# Side-chain recognition in a minibinder for the thioesterase PaaI

The target was the HGG motif-containing acyl-coenzyme A thioesterase PaaI.

Target sequence: MSSSSGIFHQTKIEAFLRFVRSPFKAFFYFAAKLPAAWLAGVRVQALSTEECTTSVPFRWLSQNPFRSTYFACLAMAGELSNGLLAMLYVQAAPRRVSMLVVHVAATFHKKAVSRTTFHCADGQRIADAIAQTISTGQPVTLVTQAEGHSDNGTPIASFIITWSFKAAAP

Starting minibinder: DEFEELMEFLREDTGIDEEELKQRLAEAALVFERENGADPEEIEAVERAIERGDSEEFFRLFREFFEENS

Predicted starting complex, target first:
Amino acid sequence: MSSSSGIFHQTKIEAFLRFVRSPFKAFFYFAAKLPAAWLAGVRVQALSTEECTTSVPFRWLSQNPFRSTYFACLAMAGELSNGLLAMLYVQAAPRRVSMLVVHVAATFHKKAVSRTTFHCADGQRIADAIAQTISTGQPVTLVTQAEGHSDNGTPIASFIITWSFKAAAP
Amino acid sequence: DEFEELMEFLREDTGIDEEELKQRLAEAALVFERENGADPEEIEAVERAIERGDSEEFFRLFREFFEENS
């Protein structure tokens, strides 16, 4: 249950969720804003205030020369599951907040030869970090994670992403 | 209209000018249709709508294809 959403504009949260949940609108949004991820076929499967699921297909535009999904395409999908939650809260925040990836660590468990779906459940932790940088005026570092599985549940890749959030001066 | 609502949202969010946004959306739609095996007649109809600036027809044609193939 979300408890730190009091500082965020709820109408902006709801509008962003509605927009991204429309597959048609999301398609064009990502084509315009994140063309590399869009070209690789990265898609948002689900988004709420608490969690995000993204995916990347195994196809010509996402393959490496060894007949598996290019690790950069996996990284884009994994990062987006965390980054989209951050964007949700940043765009709804009462102050401008910058967000930056400062470290990425990856573990690859199995060769990706089908669609990989990434899940992040760090929404509340992200909301709290953004609220903290607004409250303190200081940068806040947060470590989030994305777990990627194939359609049959086989672990494919895990990403640990370190974020820096910083609210603009008042 | 849905196209204009999308364009307004994108302009406000990205700061990208309307002409470039239209070009990006058109390219995205055509890539999707080719990747998903659209008939040459479908692709040509979409291309004609884009060329005429007929955003309503572009969106109608593409939405139908998208919903069947996504």
């Amino acid at each position: 249950m979300s408890s730190s959403s009091g500082i965020f504009h709820q109408t902006k949260i709801e509008a962003f969720l509605r927009f991204v949940r429309s597959p048609f609108k999301a398609f064009f949004y990502f084509a315009a804003k994140l063309p590399a991820a869009w070209l690789a076929g990265v898609r948002v499967q689900a988004l709420s205030t608490e969690e995000c699921t993204t995916s990347v297909p195994f196809r010509w535009l996402s393959q490496n020369p060894f007949r598996s999904t290019y690790f950069a395409c996996l990284a884009m999908a994994g990062e987006l599951s965390n980054g989209l939650l951050a964007m949700l809260y940043v765009q709804a925040a009462p102050r401008r907040v910058s967000m930056l990836v400062v470290h990425v660590a990856a573990t690859f468990h199995k060769k990706a030869v089908s669609r990989t779906t990434f899940h992040c459940a760090d929404g509340q932790r992200i909301a709290d970090a953004i609220a903290q940088t607004i409250s303190t005026g200081q940068p806040v570092t947060l470590v989030t994670q994305a777990e990627g599985h194939s359609d049959n549940g086989t672990p494919i890749a895990s990403f640990i992403i370190t974020w820096s959030f910083k609210a603009a001066a008042p | 209209d849905e196209f204009e609502e999308l364009m307004e949202f994108l302009r406000e969010d990205t700061g990208i000018d309307e002409e470039e946004l239209k070009q990006r959306l058109a390219e995205a739609a055509l890539v999707f249709e080719r990747e998903n095996g659209a008939d040459p007649e479908e692709i040509e109809a979409v291309e004609r709508a884009i060329e005429r600036g007929d955003s309503e027809e572009f969106f109608r044609l593409f939405r139908e294809f998208f919903e069947e193939n996504s």

All structures and outcomes described here were predicted by computation, and none was measured in an experiment.

## Helices 4 and 2 at the target's aromatic surface

The first design combined F62->Y and R63->A, and predicted affinity fell sharply relative to the starting binder, which remained the template, the best design so far. In the template's helix 4, F62 lay against target F24, F27 and F28, and R63 against target F24. The variant could not be placed reliably on the target. A hydroxyl may have been costly to bury among phenylalanines, or alanine too short to cover F24; the pairing left both possibilities open.

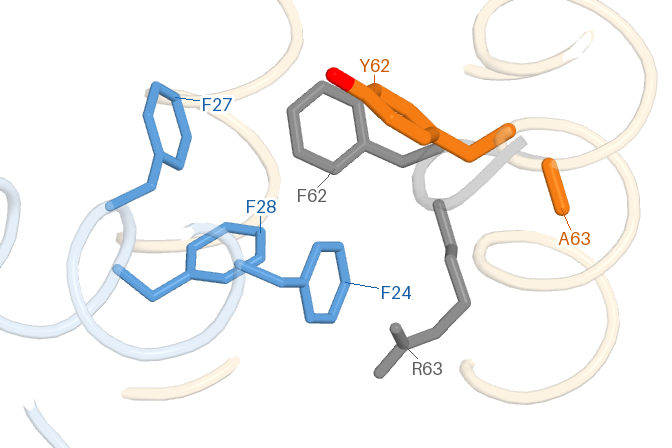
F62->Y and R63->A overlaid on the template's pose near target F24, F27 and F28, with old side chains in gray, new ones in orange and target residues in blue. These views use one predicted model apiece and draw its polar contacts as dashes; the discussion ignores those that don't recur across predictions.

With L25->F and R63->K, predicted affinity was essentially unchanged, and the template was kept. In helix 2, phenylalanine met target F28 as leucine had, while lysine took over arginine's contact with target F24. Each replacement preserved the character of its position, hydrophobic in one case and long and basic in the other.

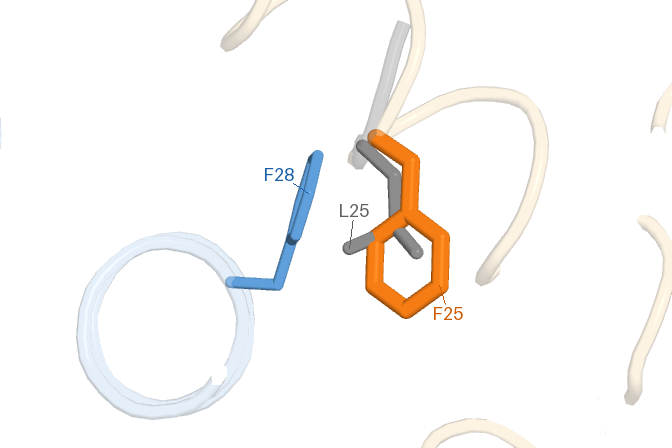
L25->F in the binder, shown with target F28.

The replacement V31->I raised predicted affinity, and this design became the template. Both valine and isoleucine rested on target W38 from helix 2, but isoleucine's extra carbon probably covered the broad indole ring more fully. Elsewhere, binder F9 gained a contact with target F16, which may also have contributed.

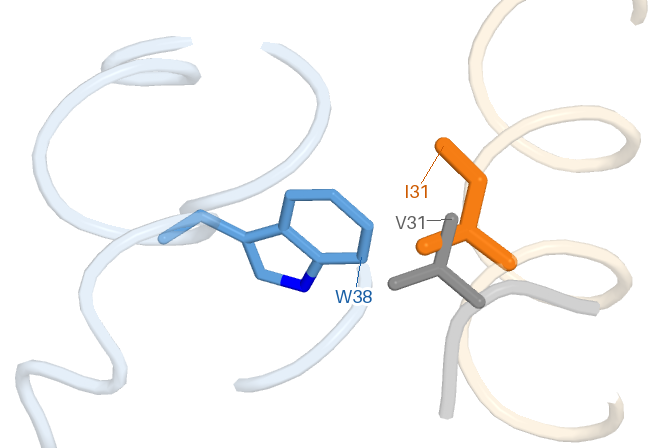
V31->I in the binder, shown with target W38.

## Helix 1 and the end of helix 4

Pairing E2->R with L10->A had a strongly negative predicted effect. In the template, E2 only grazed target F24 and K25, whereas L10 nestled against target Y29 and A32. No dependable binding mode emerged for the variant. Alanine could have left a hydrophobic gap, and arginine could have been repelled by target K25, but neither change was tested alone.

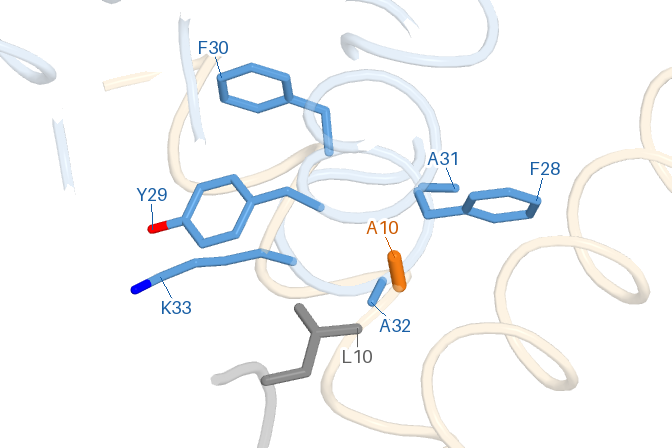
L10->A overlaid on the template's pose, near target F28, Y29, A32 and K33.

Predicted affinity was much lower after F9->G. The binder's phenylalanine had reached from helix 1 to target F16, F19 and Y29, and without it the modelled complex became uncertain. Glycine offers no side chain to such an aromatic cluster and also tends to destabilize helices, so both packing and helix stability probably suffered.

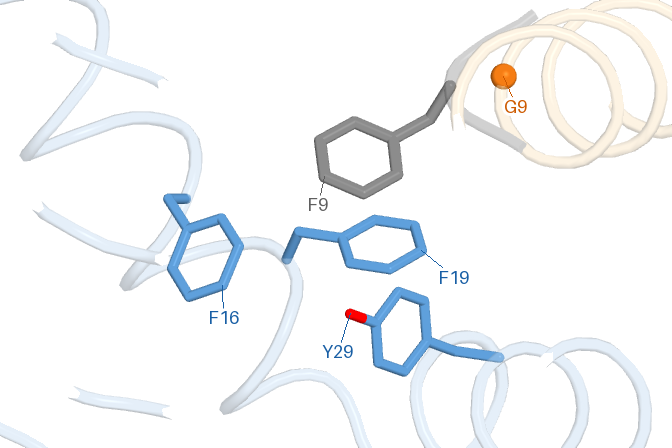
F9->G in the binder, shown with target F16, F19 and Y29.

The charge reversal E5->K also caused a steep fall in predicted affinity and left the binder without a well-defined position. Binder E5 had made no persistent contact with the target, so lost contacts did not explain the result. Target R18 and K25 lay nearby, however, and replacing an attracting charge with a repelling one was a plausible cause.

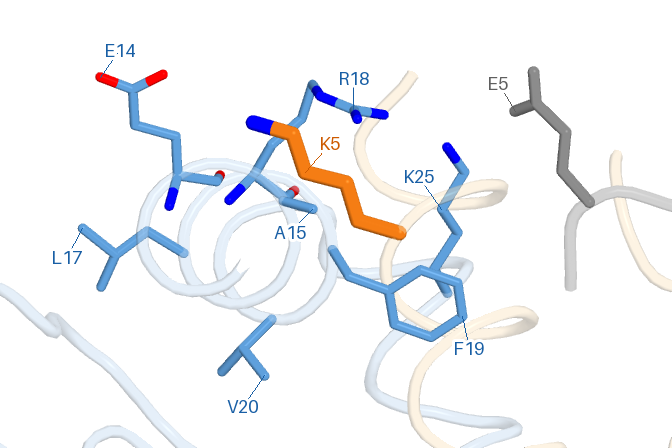
E5->K overlaid on the template's pose, near target R18, F19 and K25.

For F66->L, the predicted effect was large and negative. Near the end of helix 4, the binder's F66 had fitted against target P23, F24 and F27, while the leucine variant found no convincing pose. Because leucine is also hydrophobic, the result suggested that this site needed the reach or flat face of an aromatic ring.

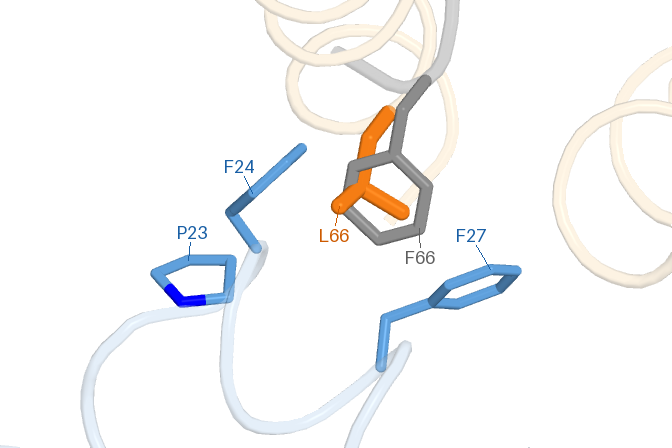
F66->L in the binder, shown with target P23, F24 and F27.

## The binder's contacts around target F28 and Y29

Predicted affinity rose when L10->V was combined with L25->F, and both replacements passed into the template. Binder V10 kept leucine's contact with target Y29 but gave up the one with target A32, while binder F25 continued to meet target F28. The contacts offered no clear reason for the gain. L25->F had appeared earlier in a neutral pair, but that design differed in other ways, so the benefit could not be assigned to either replacement.

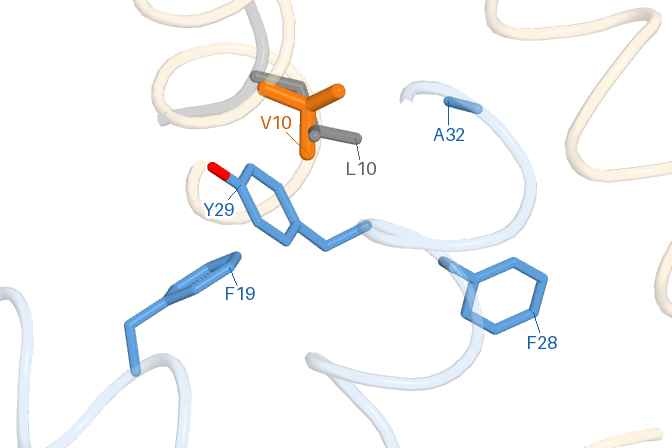
L10->V in the binder, shown with target F19, F28, Y29 and A32.

A design carrying R24->Q and F25->Y had far lower predicted affinity than the new template. Binder R24 had lain against target A32 and hydrogen-bonded to its backbone, whereas the shorter glutamine merely brushed target A31 and A32. Tyrosine still contacted target F28, and binder E2 gained a contact with target K25. The lost hydrogen bond may have mattered, as may the introduction of a hydroxyl into nonpolar surroundings.

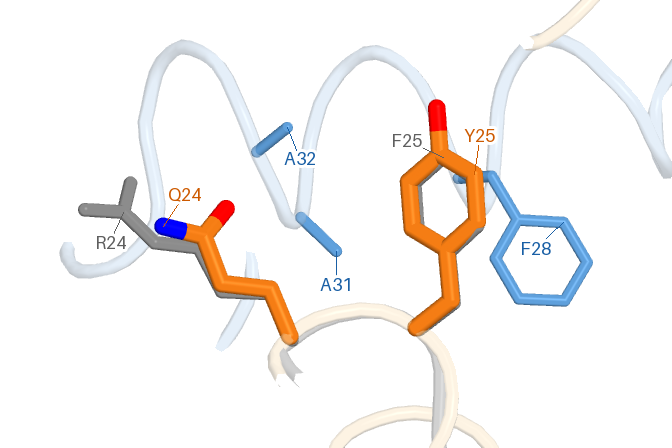
F25->Y and R24->Q in the binder, shown with target F28, A31 and A32.

Together, F9->M and A28->F lowered predicted affinity greatly. The binder's methionine retained target F19 but lost target F16 and Y29. Its new phenylalanine extended beyond alanine's partners, target F27 and W38, to target A31, P35 and L39. Binder F32 also gained target W38, but binder V10 parted from target Y29 and binder F58 from target F28. The bulky ring may have shifted the helices while methionine thinned the aromatic packing; in any case, the added contacts did not make up for what was lost.

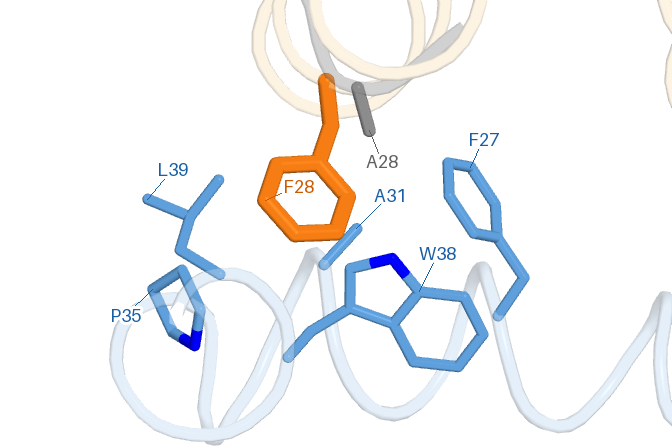
A28->F in the binder, shown with target F27, A31, P35, W38 and L39.

The predicted effect of L6->I was positive, and the replacement was carried forward in the template. The binder's leucine had touched target F19, K25 and F28; isoleucine kept F19 and K25 and exchanged F28 for F24. Since these side chains are isomers, the gain probably came from shape, with branching closer to the backbone giving a better fit to this hydrophobic patch.

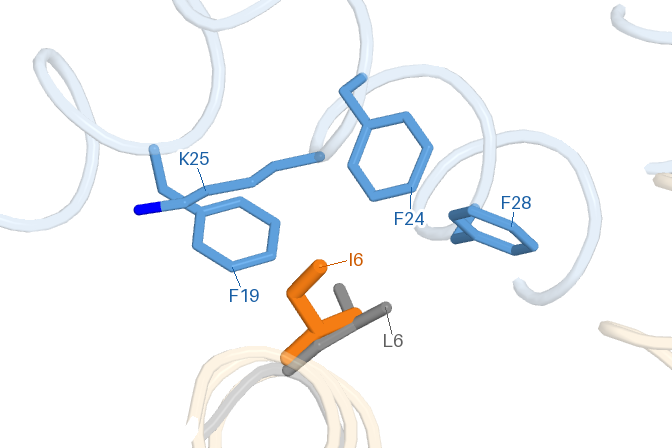
L6->I in the binder, shown with target F19, F24, K25 and F28.

## The binder's C-terminal end

With F66->R, predicted affinity dropped far below that of the template. The binder's arginine still touched target F24 but lacked phenylalanine's contacts with target P23 and F27. New contacts of binder I6 with target F28 and binder F32 with target W38 did not compensate. Like leucine before it, the flexible, charged side chain seemed a poor substitute for an aromatic ring.

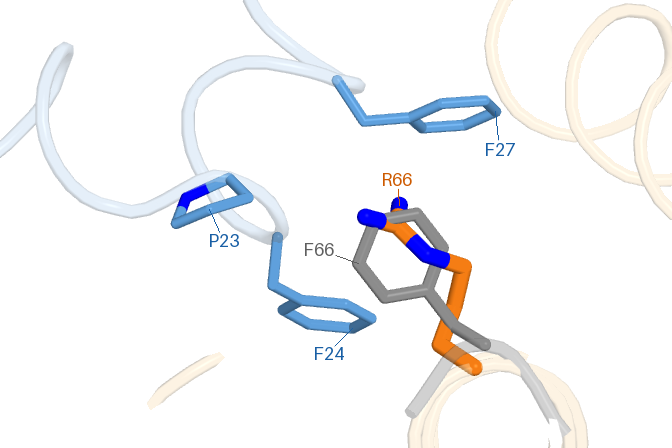
F66->R in the binder, shown with target P23, F24 and F27.

The replacement S70->T left predicted affinity about level and was not retained. Neither serine nor threonine at the binder's last position engaged the target in a lasting way, so the added methyl group presumably had little to act on.

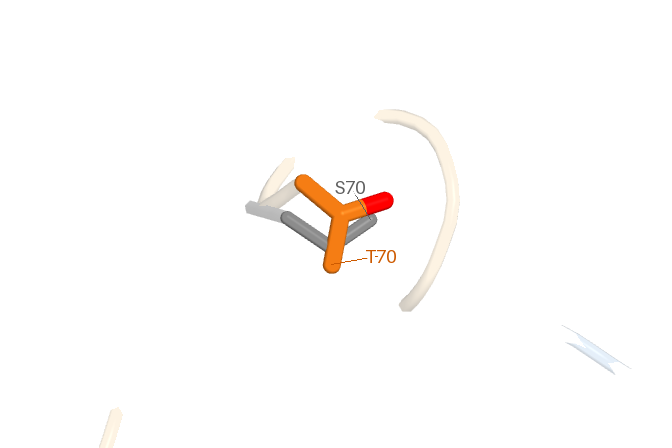
S70->T in the binder, with no target residue near enough to be drawn.

## The polar rim and outlying positions

The combination of D13->Q and R24->I was neutral in its predicted effect, and the template stood. Binder D13 had lain against target Y29, hydrogen-bonded to it and formed a salt bridge with target K33. Glutamine lost both polar links but still touched Y29, reached target F16, and made a hydrogen bond to target Q91 and a backbone hydrogen bond to K33. Binder I24 traded arginine's hydrogen bond for nonpolar contact with target A31 and A32, and binder I6 again met target F28. Gains and losses may have balanced, which suggested that the hydrogen bond from binder R24 was replaceable.

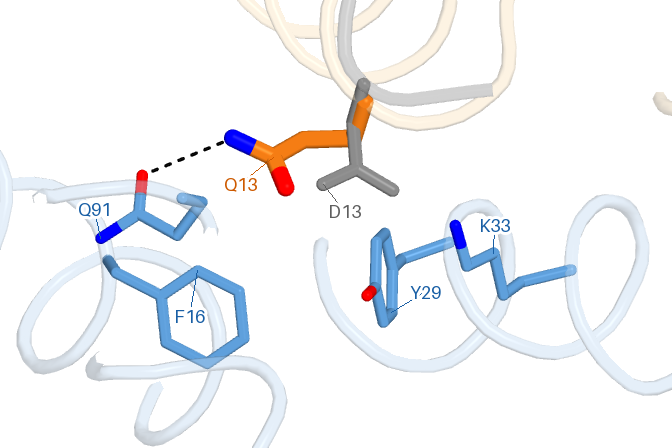
D13->Q in the binder, shown with target F16, Y29, K33 and Q91.

Predicted affinity hardly moved with D17->S and P40->Q, and neither was adopted. Binder position 17 lay in a loop and position 40 in helix 3. Both lacked stable target contacts before and after replacement, consistent with their tolerance of these changes.

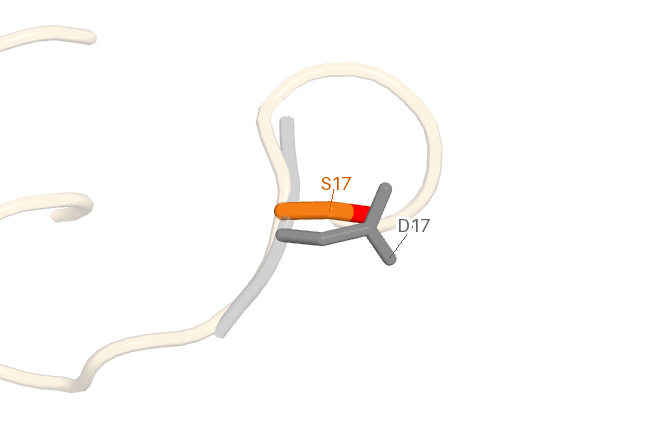
D17->S in the binder, with no target residue close enough to appear.

Predicted affinity fell with D13->N. The binder's asparagine stayed against target Y29 and made a backbone hydrogen bond to target K33, and binder I6 picked up target F28, but the salt bridge and the hydrogen bond to Y29 disappeared. As the two side chains are nearly equal in size, the loss pointed to the value of the carboxylate. The earlier glutamine design may have offset the same loss through its longer reach or its accompanying replacement.

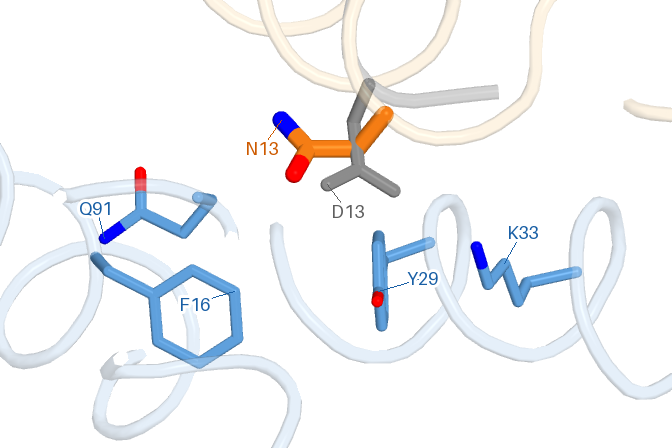
D13->N in the binder, shown with target F16, Y29, K33 and Q91.

## The binder's contacts with target F24 and W38

The design with F59->I and R63->N had lower predicted affinity than the template. Binder I59 still met target F24 and F28, binder N63 still met target F24, and binder I6 added target F28. The identities of the partners therefore did not explain the decline. Both new side chains were smaller, and one or both may have covered the target's rings less completely.

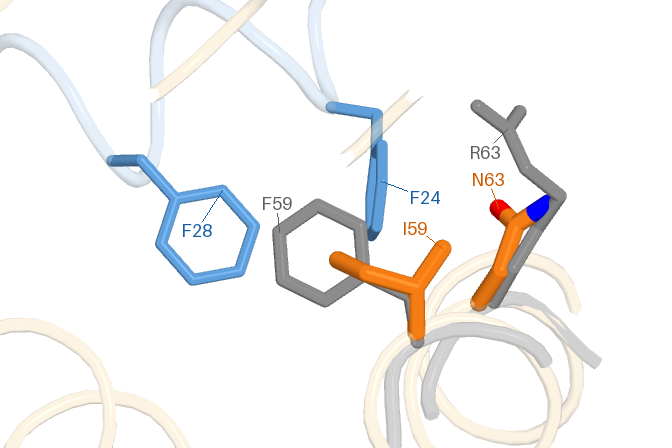
F59->I and R63->N in the binder, shown with target F24 and F28.

The predicted effect of F66->P was severely negative, with no trustworthy arrangement of the complex. The replacement removed the binder ring that had contacted target P23, F24 and F27. Proline also lacks the backbone amide hydrogen needed within a helix, so it may have distorted the end of helix 4 as well.

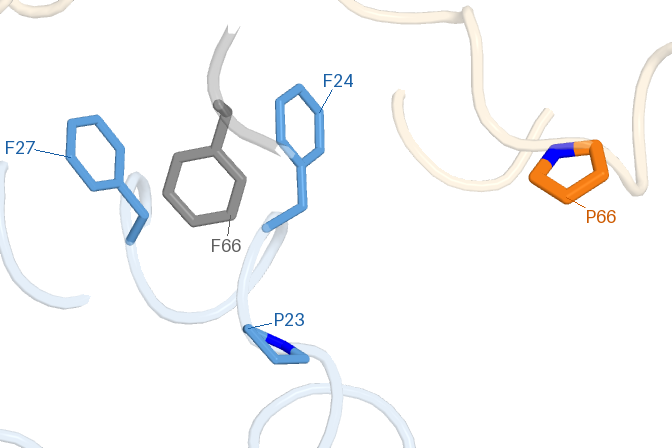
F66->P overlaid on the template's pose, near target P23, F24 and F27.

When E2->K was joined by I31->V, predicted affinity fell steeply. In the template, E2 touched target F24 and I31 touched target W38, but the variant's placement was unresolved. Valine undid an earlier gain, although it had supported a defined complex in the starting binder. That cast some suspicion on the charge reversal near target K25, echoing the design containing E2->R, but neither reversal at position 2 was isolated.

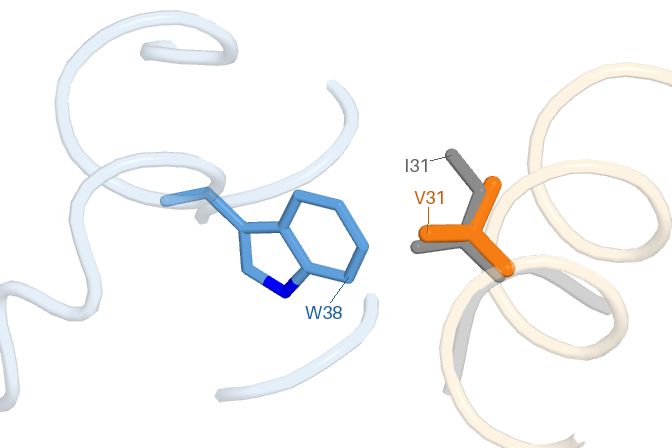
I31->V overlaid on the template's pose, beside target W38.

## The complete interface

The best design overall was the template carrying L6->I, L10->V, L25->F and V31->I. Its predicted affinity was far higher than that of the starting binder, and its interface was modelled with confidence.

Final minibinder: DEFEEIMEFVREDTGIDEEELKQRFAEAALIFERENGADPEEIEAVERAIERGDSEEFFRLFREFFEENS

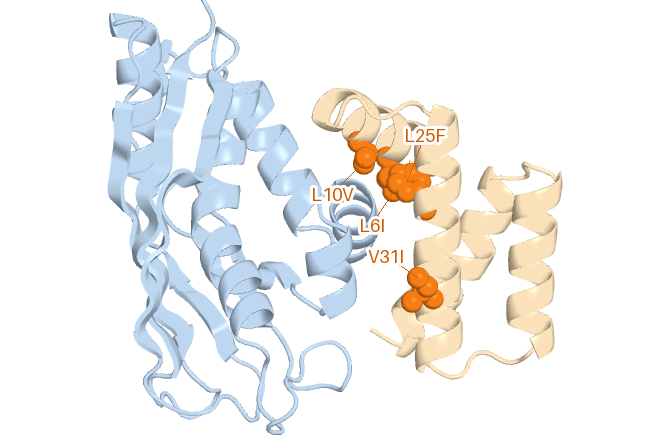
The whole final complex, with the target in pale blue, the binder in pale orange and side chains that differ from the start as orange spheres.

The predictions favored close hydrophobic coverage of the target's aromatic surface by three binder helices. In helix 1, I6 fitted target F19, F24 and K25, the ring of F9 spanned target F16, F19 and Y29, and V10 adjoined target F19 and Y29. In helix 2, F25 met target F28, F32 met target F27, the small A28 sat against target F27 and W38, and I31 suited W38 better than valine. Helix 4 covered target F24, F27 and F28 with F59, F62 and F66, supported by a long side chain at position 63. The case for phenylalanine was clearest at binder positions 9 and 66.

At the rim, the predictions favored acidic residues near the target's lysines. Binder D13 paired with target K33 and hydrogen-bonded to target Y29, while binder E5 formed a salt bridge with target K25 in the final model. Binder R24 bonded to the backbone of target A32, although a design with isoleucine there was tolerated.

The clearest changes to avoid were a positive charge at binder position 5, loss of the ring at 9 or 66, and asparagine at 13. Paired replacements also argued, less directly, against basic residues at 2, alanine at 10, glutamine at 24, bulk at 28, tyrosine at 25 or 62, and smaller side chains at 59 or 63. The predicted gains all came from modest changes in the size and shape of hydrophobic side chains that already touched the target.